# Reshaping a nanobody against a peptidyl-prolyl isomerase

The target is a peptidyl-prolyl cis-trans isomerase, an enzyme that speeds rotation about the peptide bond preceding proline. Its site combines a cluster of aromatic and aliphatic side chains with several acidic groups and arginine-bearing loops.

Target sequence: MTLTPDGLYYHDLALGTGEEAQLNDRVTIHYNGWHPDGTLFDSSVALEEPIQFVLGVREVILGWEVGIRGMKVGGRRILVIPPKLGYGSRGLPGVVPRNATLVFEVRLLDVRDQVLQSYRR

Starting nanobody: QVQLVESGGGLVQAGGSLRLSCAASGSDISYASMGWYRQAPGKQRELVATIDFDDGTAYADSVKGRFTISRDNAKNTVYLQMNSLKPEDTAVYYCRHLVPREGRLRDYWGQGTQVTVSS

Structure prediction before any mutation:
Amino acid sequence: MTLTPDGLYYHDLALGTGEEAQLNDRVTIHYNGWHPDGTLFDSSVALEEPIQFVLGVREVILGWEVGIRGMKVGGRRILVIPPKLGYGSRGLPGVVPRNATLVFEVRLLDVRDQVLQSYRR
Amino acid sequence: QVQLVESGGGLVQAGGSLRLSCAASGSDISYASMGWYRQAPGKQRELVATIDFDDGTAYADSVKGRFTISRDNAKNTVYLQMNSLKPEDTAVYYCRHLVPREGRLRDYWGQGTQVTVSS
Repeated sequence: MTLTPDGLYYHDLALGTGEEAQLNDRVTIHYNGWHPDGTLFDSSVALEEPIQFVLGVREVILGWEVGIRGMKVGGRRILVIPPKLGYGSRGLPGVVPRNATLVFEVRLLDVRDQVLQSYRR
Repeated sequence: QVQLVESGGGLVQAGGSLRLSCAASGSDISYASMGWYRQAPGKQRELVATIDFDDGTAYADSVKGRFTISRDNAKNTVYLQMNSLKPEDTAVYYCRHLVPREGRLRDYWGQGTQVTVSS
């Protein structure tokens, strides 16, 4: 695994060949999220509902912003997110304990330049 | 069911101020990322400001220094203070509630509130 300066670990399961996700790009991903013991706590794949957000504007946890940056479309990446880049000392009641490390698998499906960015209703 | 109700829009002269409110129900906003977005006539919806659950904020360049996002967790309400308003700020403003958990990332949007800035 590779350690980022922010304290996130990542490992590429597959390198993408498409557009690279950069700061202020709108990305579309699928993900699975586990606690370190392997318990699944969150998944867009199970619901067949990919998610869309802009990198670097605080729409999602910092661990995703750090970990997804530099991925290319078609890529699959494992993220190990320390609490300070996740849900911190508060956690997420009923879902994420306080001070939890989280494991995500992220599949980057699409990247759009922020210059062309729009949100649909 | 999560509901978001925006208020505080209206007609204002250029240089004036407005404060938008977004009252949330069915979800505790203290655990969510919240944001304000706007859609001007003939344009696509764009991000204005966001506030994460740790009160970290981000702003569009066009509003930085003029607009301030904030929240009151006790009232389950998010605010957008808009100062030094310009005609180009004319738009419908939407509140967004993003809940990325339990494999159920849900975009909740309010109905919007009209802001019209006249010269």

All structures and binding effects here are computed, and only experiments could confirm them. Residues are numbered sequentially along each chain, without an antibody scheme.

At the start, the nanobody's CDR1 lies against target Arg90, Leu92 and Pro93, while CDR2 meets target Val57, Arg58 and Tyr87. CDR3 reaches target Asp42, Leu47, Glu49 and Ile51. Binder Ser33, Tyr37, Arg96 and Leu98 gather around target Glu59, and the framework rests on target Tyr119.

## 1. Position 58

The first candidate puts glycine in place of Ala58, a CDR2 residue resting on target Val57 and Arg58. The modelled interaction is essentially unchanged, so the starting design remains the baseline. Glycine only grazes those residues, and the pose shifts, with gains and losses elsewhere that may cancel.

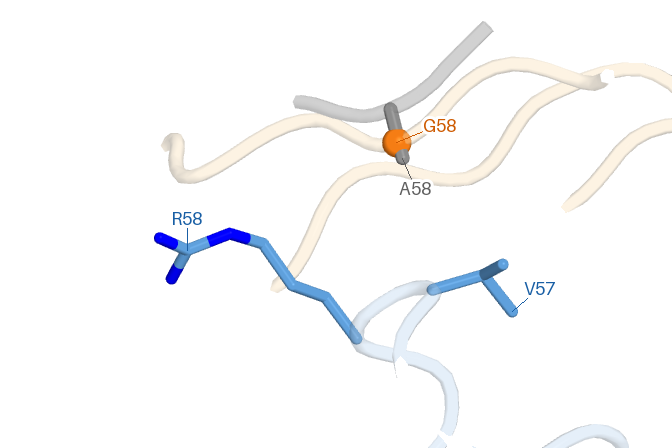
Glycine in place of Ala58 beside target Val57 and Arg58, with the old residue gray, the new orange and the target blue. The close-ups each come from a single predicted structure, whose polar contacts are dashed; some don't hold up in repeat predictions, and the text doesn't count them.

## 2. Positions 54 and 102

Next come asparagine in place of Asp54, which has no steady target contact, and arginine in place of Glu102, whose backbone hydrogen-bonds to target Asp42. The modelled interaction gets stronger, and both substitutions enter the baseline.

Asn54 brushes target Gly86 and Arg90, and Arg102 keeps the backbone bond. Among the gains elsewhere, binder Arg104 forms a salt bridge with target Glu49. Removing negative charge near target Asp42 may help, but neither substitution can be credited alone.

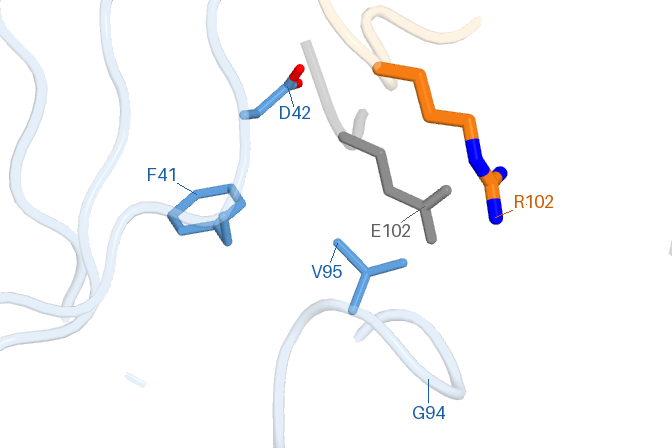
Arginine in place of Glu102, with target Phe41, Asp42, Gly94 and Val95.

## 3. Positions 57 and 108

This candidate has aspartate in place of Thr57, which now only skims target Arg58, and phenylalanine in place of Tyr108, which has no consistent target partner. The result is a weaker modelled interaction, and both are dropped.

The Asp57 backbone hydrogen-bonds to target Arg58, Phe108 stays unengaged, and binder Gln44 loses a hydrogen bond to target Ser118. The local contacts do not explain the decline.

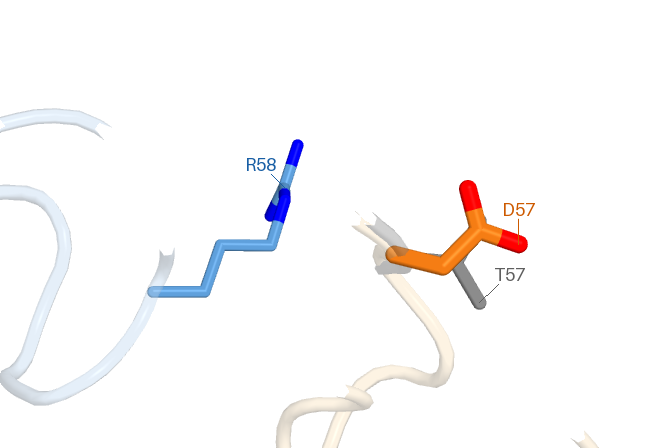
Aspartate in place of Thr57, beside target Arg58.

## 4. Positions 56 and 102

Arginine in place of Gly56 is paired with histidine in place of Arg102. The glycine grazes target Arg58, and the Arg102 backbone bonds to target Asp42. The modelled interaction gets much weaker, and the baseline stands. No reliable pose emerges, so there are no contacts to interpret, and either substitution or both could be responsible.

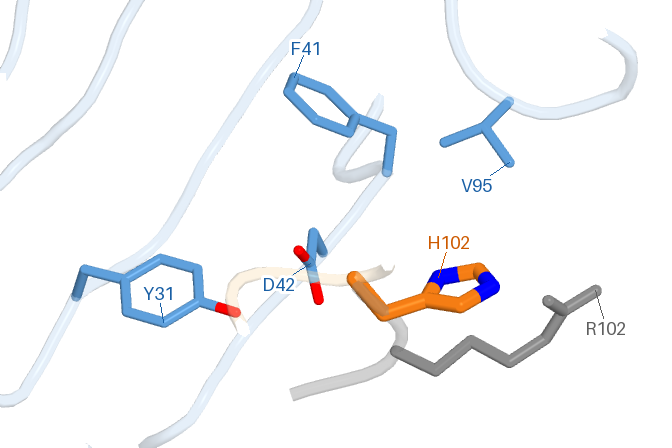
Histidine in place of Arg102, with target Tyr31, Phe41, Asp42 and Val95.

## 5. Position 104

In CDR3, histidine goes in place of Arg104, which lies against target Leu47 and pairs with target Glu49. This weakens the modelled interaction, so arginine stays.

Histidine scarcely reaches target Leu47 and makes no salt bridge. Framework contacts with target Ser118 and Tyr119 also disappear, although one with Leu116 appears. The cost may therefore come from the lost charge pair, the framework changes or both.

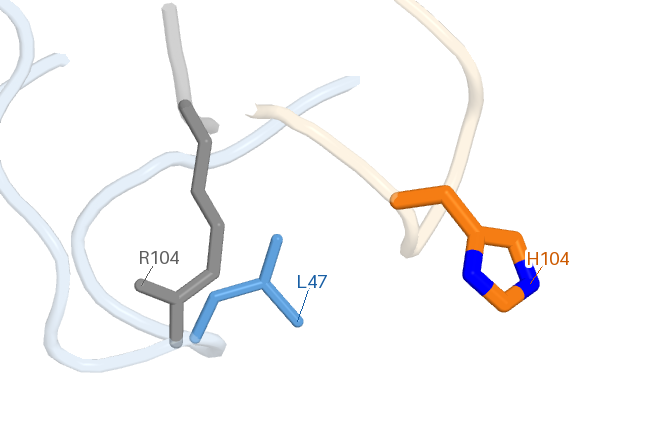
Histidine in place of Arg104 near target Leu47, with the old binder superimposed on the new pose.

## 6. Position 104

Tyrosine in place of Arg104 alters the same partner of target Leu47 and Glu49. Again the modelled interaction is weaker, and the baseline is retained.

The ring preserves packing against target Leu47 but cannot form a salt bridge. Binder Gln44 also lets go of target Ser118, and binder Leu105 of target Ile51. On this baseline, packing alone seems not to replace what arginine provides.

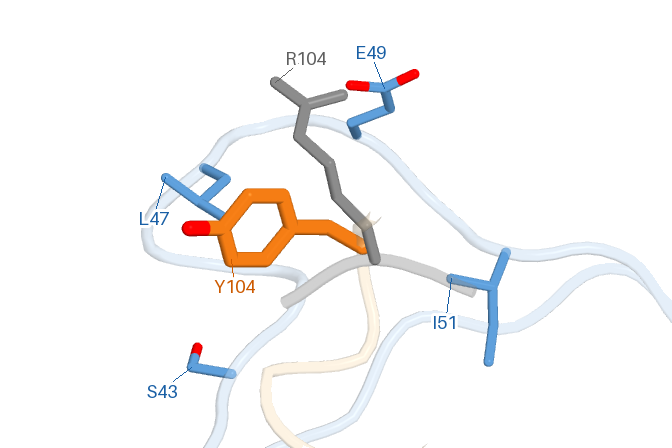
Tyrosine in place of Arg104, with target Ser43, Leu47, Glu49 and Ile51.

## 7. Position 53

Here isoleucine stands in place of binder Phe53, whose ring contacts target Ile61, Gly86 and Tyr87 while its backbone bonds to target Arg90. The modelled interaction strengthens, making this the new baseline.

Isoleucine keeps only the Tyr87 packing and the backbone bond, but neighboring binder Asn54 now hydrogen-bonds to the backbone of target Gly86. A smaller hydrophobic side chain may let CDR2 settle more comfortably, even though it touches less itself.

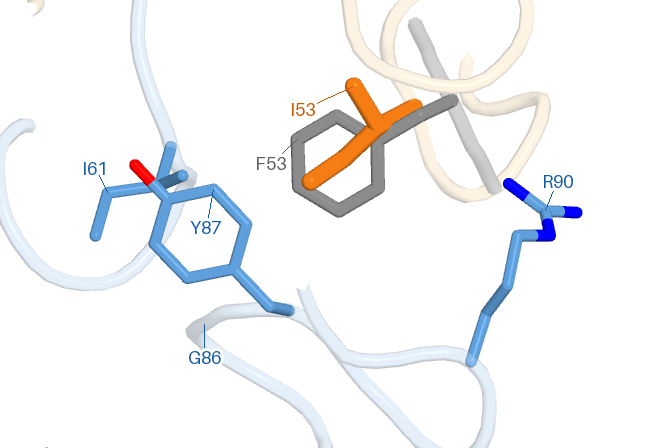
Isoleucine in place of binder Phe53, with target Ile61, Gly86, Tyr87 and Arg90.

## 8. Position 100

The next substitution is leucine in place of Pro100, a CDR3 residue lying against target Trp64. The modelled interaction gets much stronger, and leucine is carried forward.

Leu100 contacts both Trp64 and Tyr31 of the target. It projects farther than proline and probably fills this aromatic recess better, while perhaps also freeing the loop backbone. The gain comes even though binder Tyr37 loses its hydrogen bond to target Glu59 and binder Leu47 leaves target Tyr119.

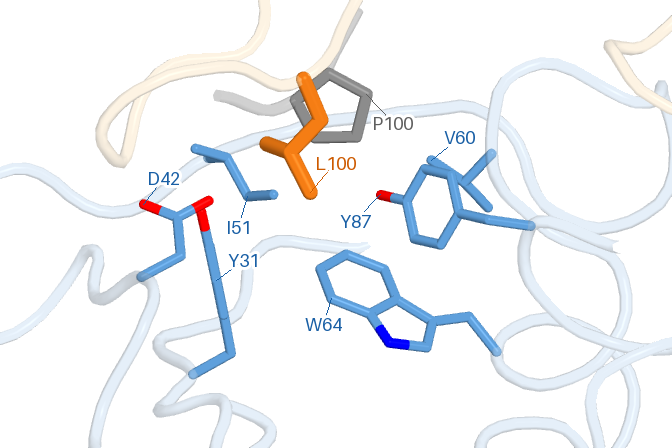
Leucine in place of Pro100, among target Tyr31, Asp42, Ile51, Val60, Trp64 and Tyr87.

## 9. Position 56

Tyrosine in place of Gly56 adds a large ring where there was only a glancing contact with target Arg58. The modelled interaction holds about level, and glycine is kept. Tyrosine lies against target Arg58 and Leu62, but that extra packing apparently brings no net benefit.

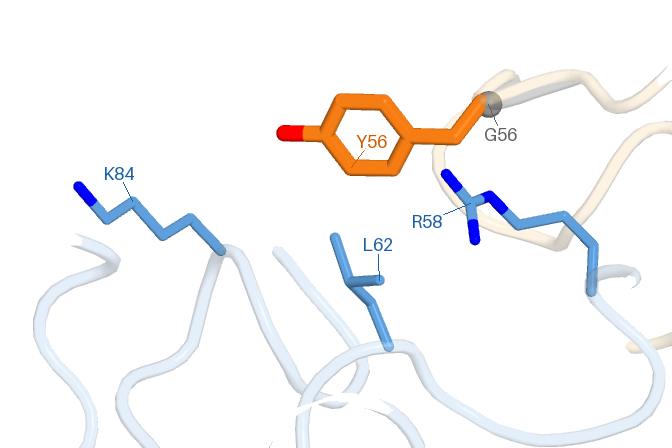
Tyrosine in place of Gly56, with target Arg58, Leu62 and Lys84.

## 10. Position 104

Histidine in place of Arg104 returns, now on a baseline carrying Ile53 and Leu100. The arginine still contacts target Leu47 and Glu49. This time the modelled interaction hardly changes, and the baseline stays.

Histidine lacks the salt bridge but now sits properly against target Leu47, without the earlier framework losses. Perhaps a better-anchored CDR3 depends less on the charge pair.

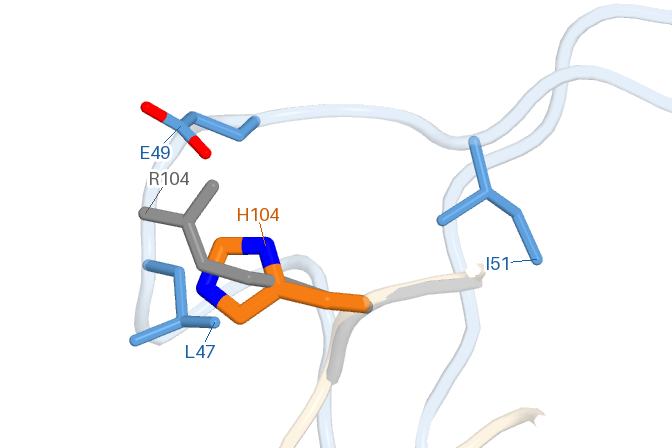
Histidine in place of Arg104, with target Leu47, Glu49 and Ile51.

## 11. Position 57

This candidate carries isoleucine in place of Thr57, which just brushes target Arg58. No appreciable change in the modelled interaction follows, so threonine remains. Isoleucine is equally peripheral, presumably leaving its hydrophobic surface little to bury against.

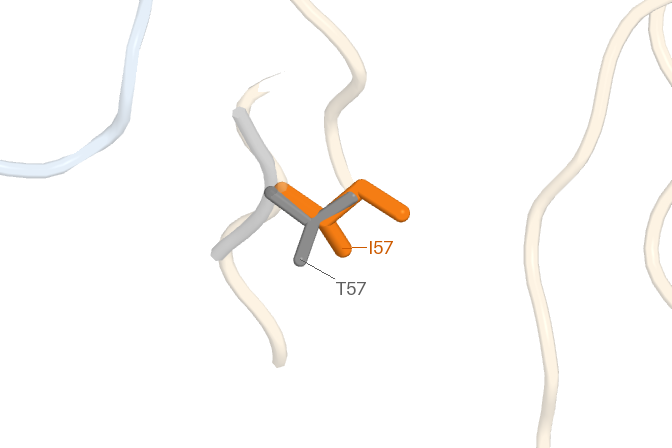
Isoleucine in place of Thr57, with no target residue near enough to draw.

## 12. Position 102

Lysine goes in place of Arg102, which by now makes only faint contact with target Asp42 and Leu47. The modelled interaction is about as strong as before, and arginine is retained. Lysine bonds to target Asp42 through its backbone, which suggests that either positive side chain can serve here.

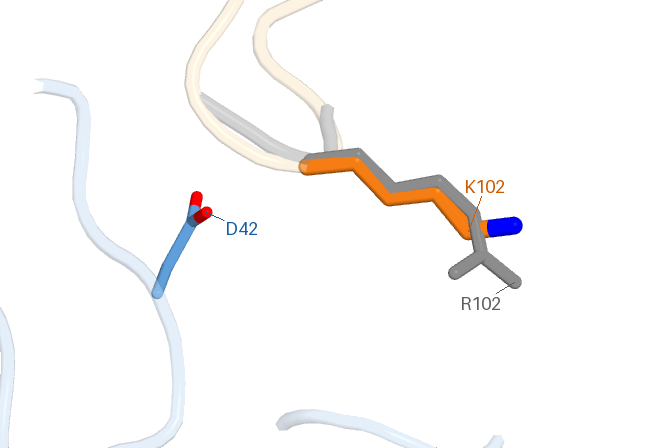
Lysine in place of Arg102, beside target Asp42.

## 13. Positions 54 and 56

Methionine in place of Asn54 comes with aspartate in place of Gly56. The asparagine bonds to the backbone of target Gly86, and the glycine skims target Arg58. Together they leave the modelled interaction much the same, and neither is adopted.

Met54 trades the hydrogen bond for packing against target Gly88, while Asp56 leans on target Arg58. Both may be neutral, or their effects may offset each other.

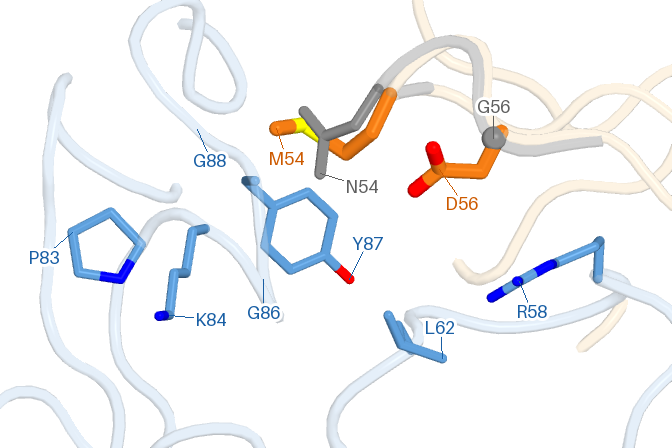
Methionine in place of Asn54 and aspartate in place of Gly56, with target residues including Arg58, Gly86 and Gly88.

## 14. Position 33

In CDR1, glycine is put in place of Ser33, which hydrogen-bonds to the backbone of target Arg58 and nestles against Glu59. The modelled interaction becomes far weaker, so serine stays.

The complex cannot be placed with confidence. Losing the hydroxyl plausibly removes an anchor, and glycine's flexibility may add to the cost.

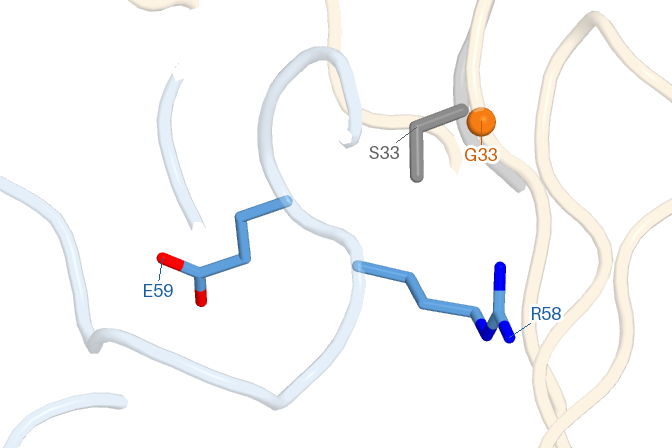
Glycine in place of Ser33, with target Arg58 and Glu59.

## 15. Position 53

Alanine in place of Ile53 shortens a residue that contacts target Tyr87 and bonds through its backbone to target Arg90. The modelled interaction weakens, and isoleucine is kept.

The backbone bond survives, but the Tyr87 packing is gone. Taken with phenylalanine, this suggests that the position prefers a hydrophobic side chain of intermediate size.

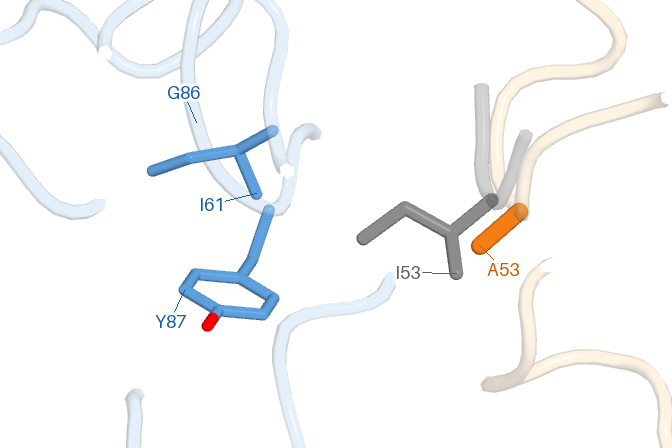
Alanine in place of Ile53, with target Ile61, Gly86 and Tyr87.

## 16. Positions 56 and 98

Serine in place of Gly56, which lightly touches target Arg58, accompanies glutamine in place of Leu98, which rests on target Glu59. A much weaker modelled interaction results, and both are discarded.

Ser56 hydrogen-bonds to target Arg58 and Gln98 to target Glu59, but binder Asp52 loses its salt bridge to Arg58. The new bonds may not repay that loss or the cost of stripping water from polar groups, though the two substitutions cannot be separated here.

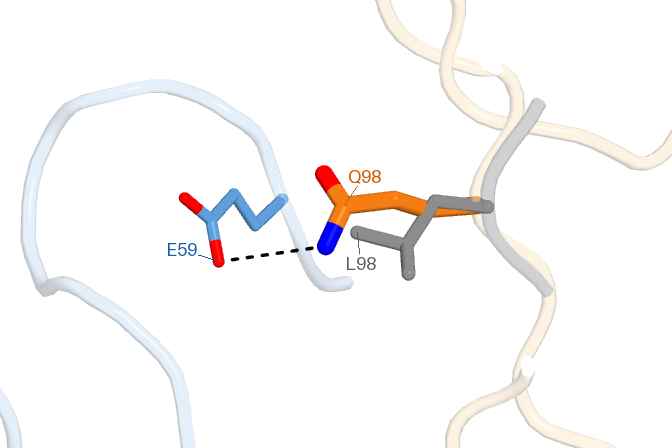
Glutamine in place of Leu98, beside target Glu59.

## What this target wants from a binder

The best design is candidate 8, whose modelled interaction is much stronger than the starting nanobody's and whose interface is confidently predicted. It carries Ile53, Asn54, Leu100 and Arg102.

Final sequence: QVQLVESGGGLVQAGGSLRLSCAASGSDISYASMGWYRQAPGKQRELVATIDINDGTAYADSVKGRFTISRDNAKNTVYLQMNSLKPEDTAVYYCRHLVLRRGRLRDYWGQGTQVTVSS

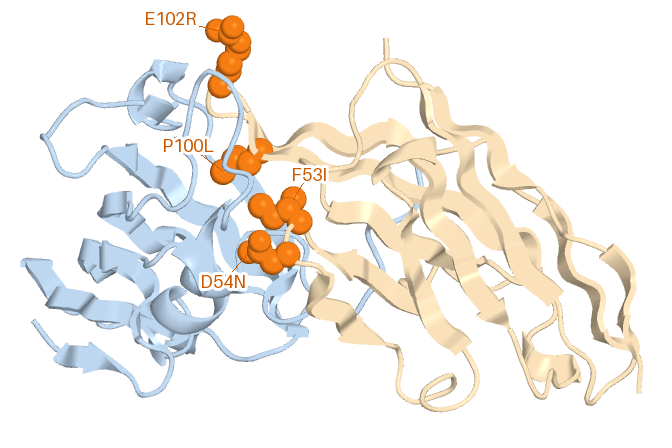
The whole final complex, with the target pale blue, the binder pale orange and the substituted side chains as orange spheres.

The predictions favor well-fitted aliphatic side chains against the target's aromatics: leucine at binder position 100 against target Tyr31 and Trp64, and isoleucine at 53 against target Tyr87. They also favor preserving the arrangement around target Arg58 and Glu59, with a small hydrogen-bonding serine at binder position 33, probably a nonpolar leucine at 98, and salt bridges from Asp52 and Arg96, although those two are never substituted.

Binder Asn54 and Arg102 are favored as a pair over the original acids, and lysine also serves at 102. Arginine is the most dependable choice at 104, facing target Glu49, though histidine matches it once Ile53 and Leu100 are present. Nothing tried at binder positions 56 to 58 improves predicted binding. The predictions argue against removing the side chain at 33, going as small as alanine or as bulky as phenylalanine at 53, keeping proline at 100, and adding polar contacts at the expense of the Asp52 salt bridge.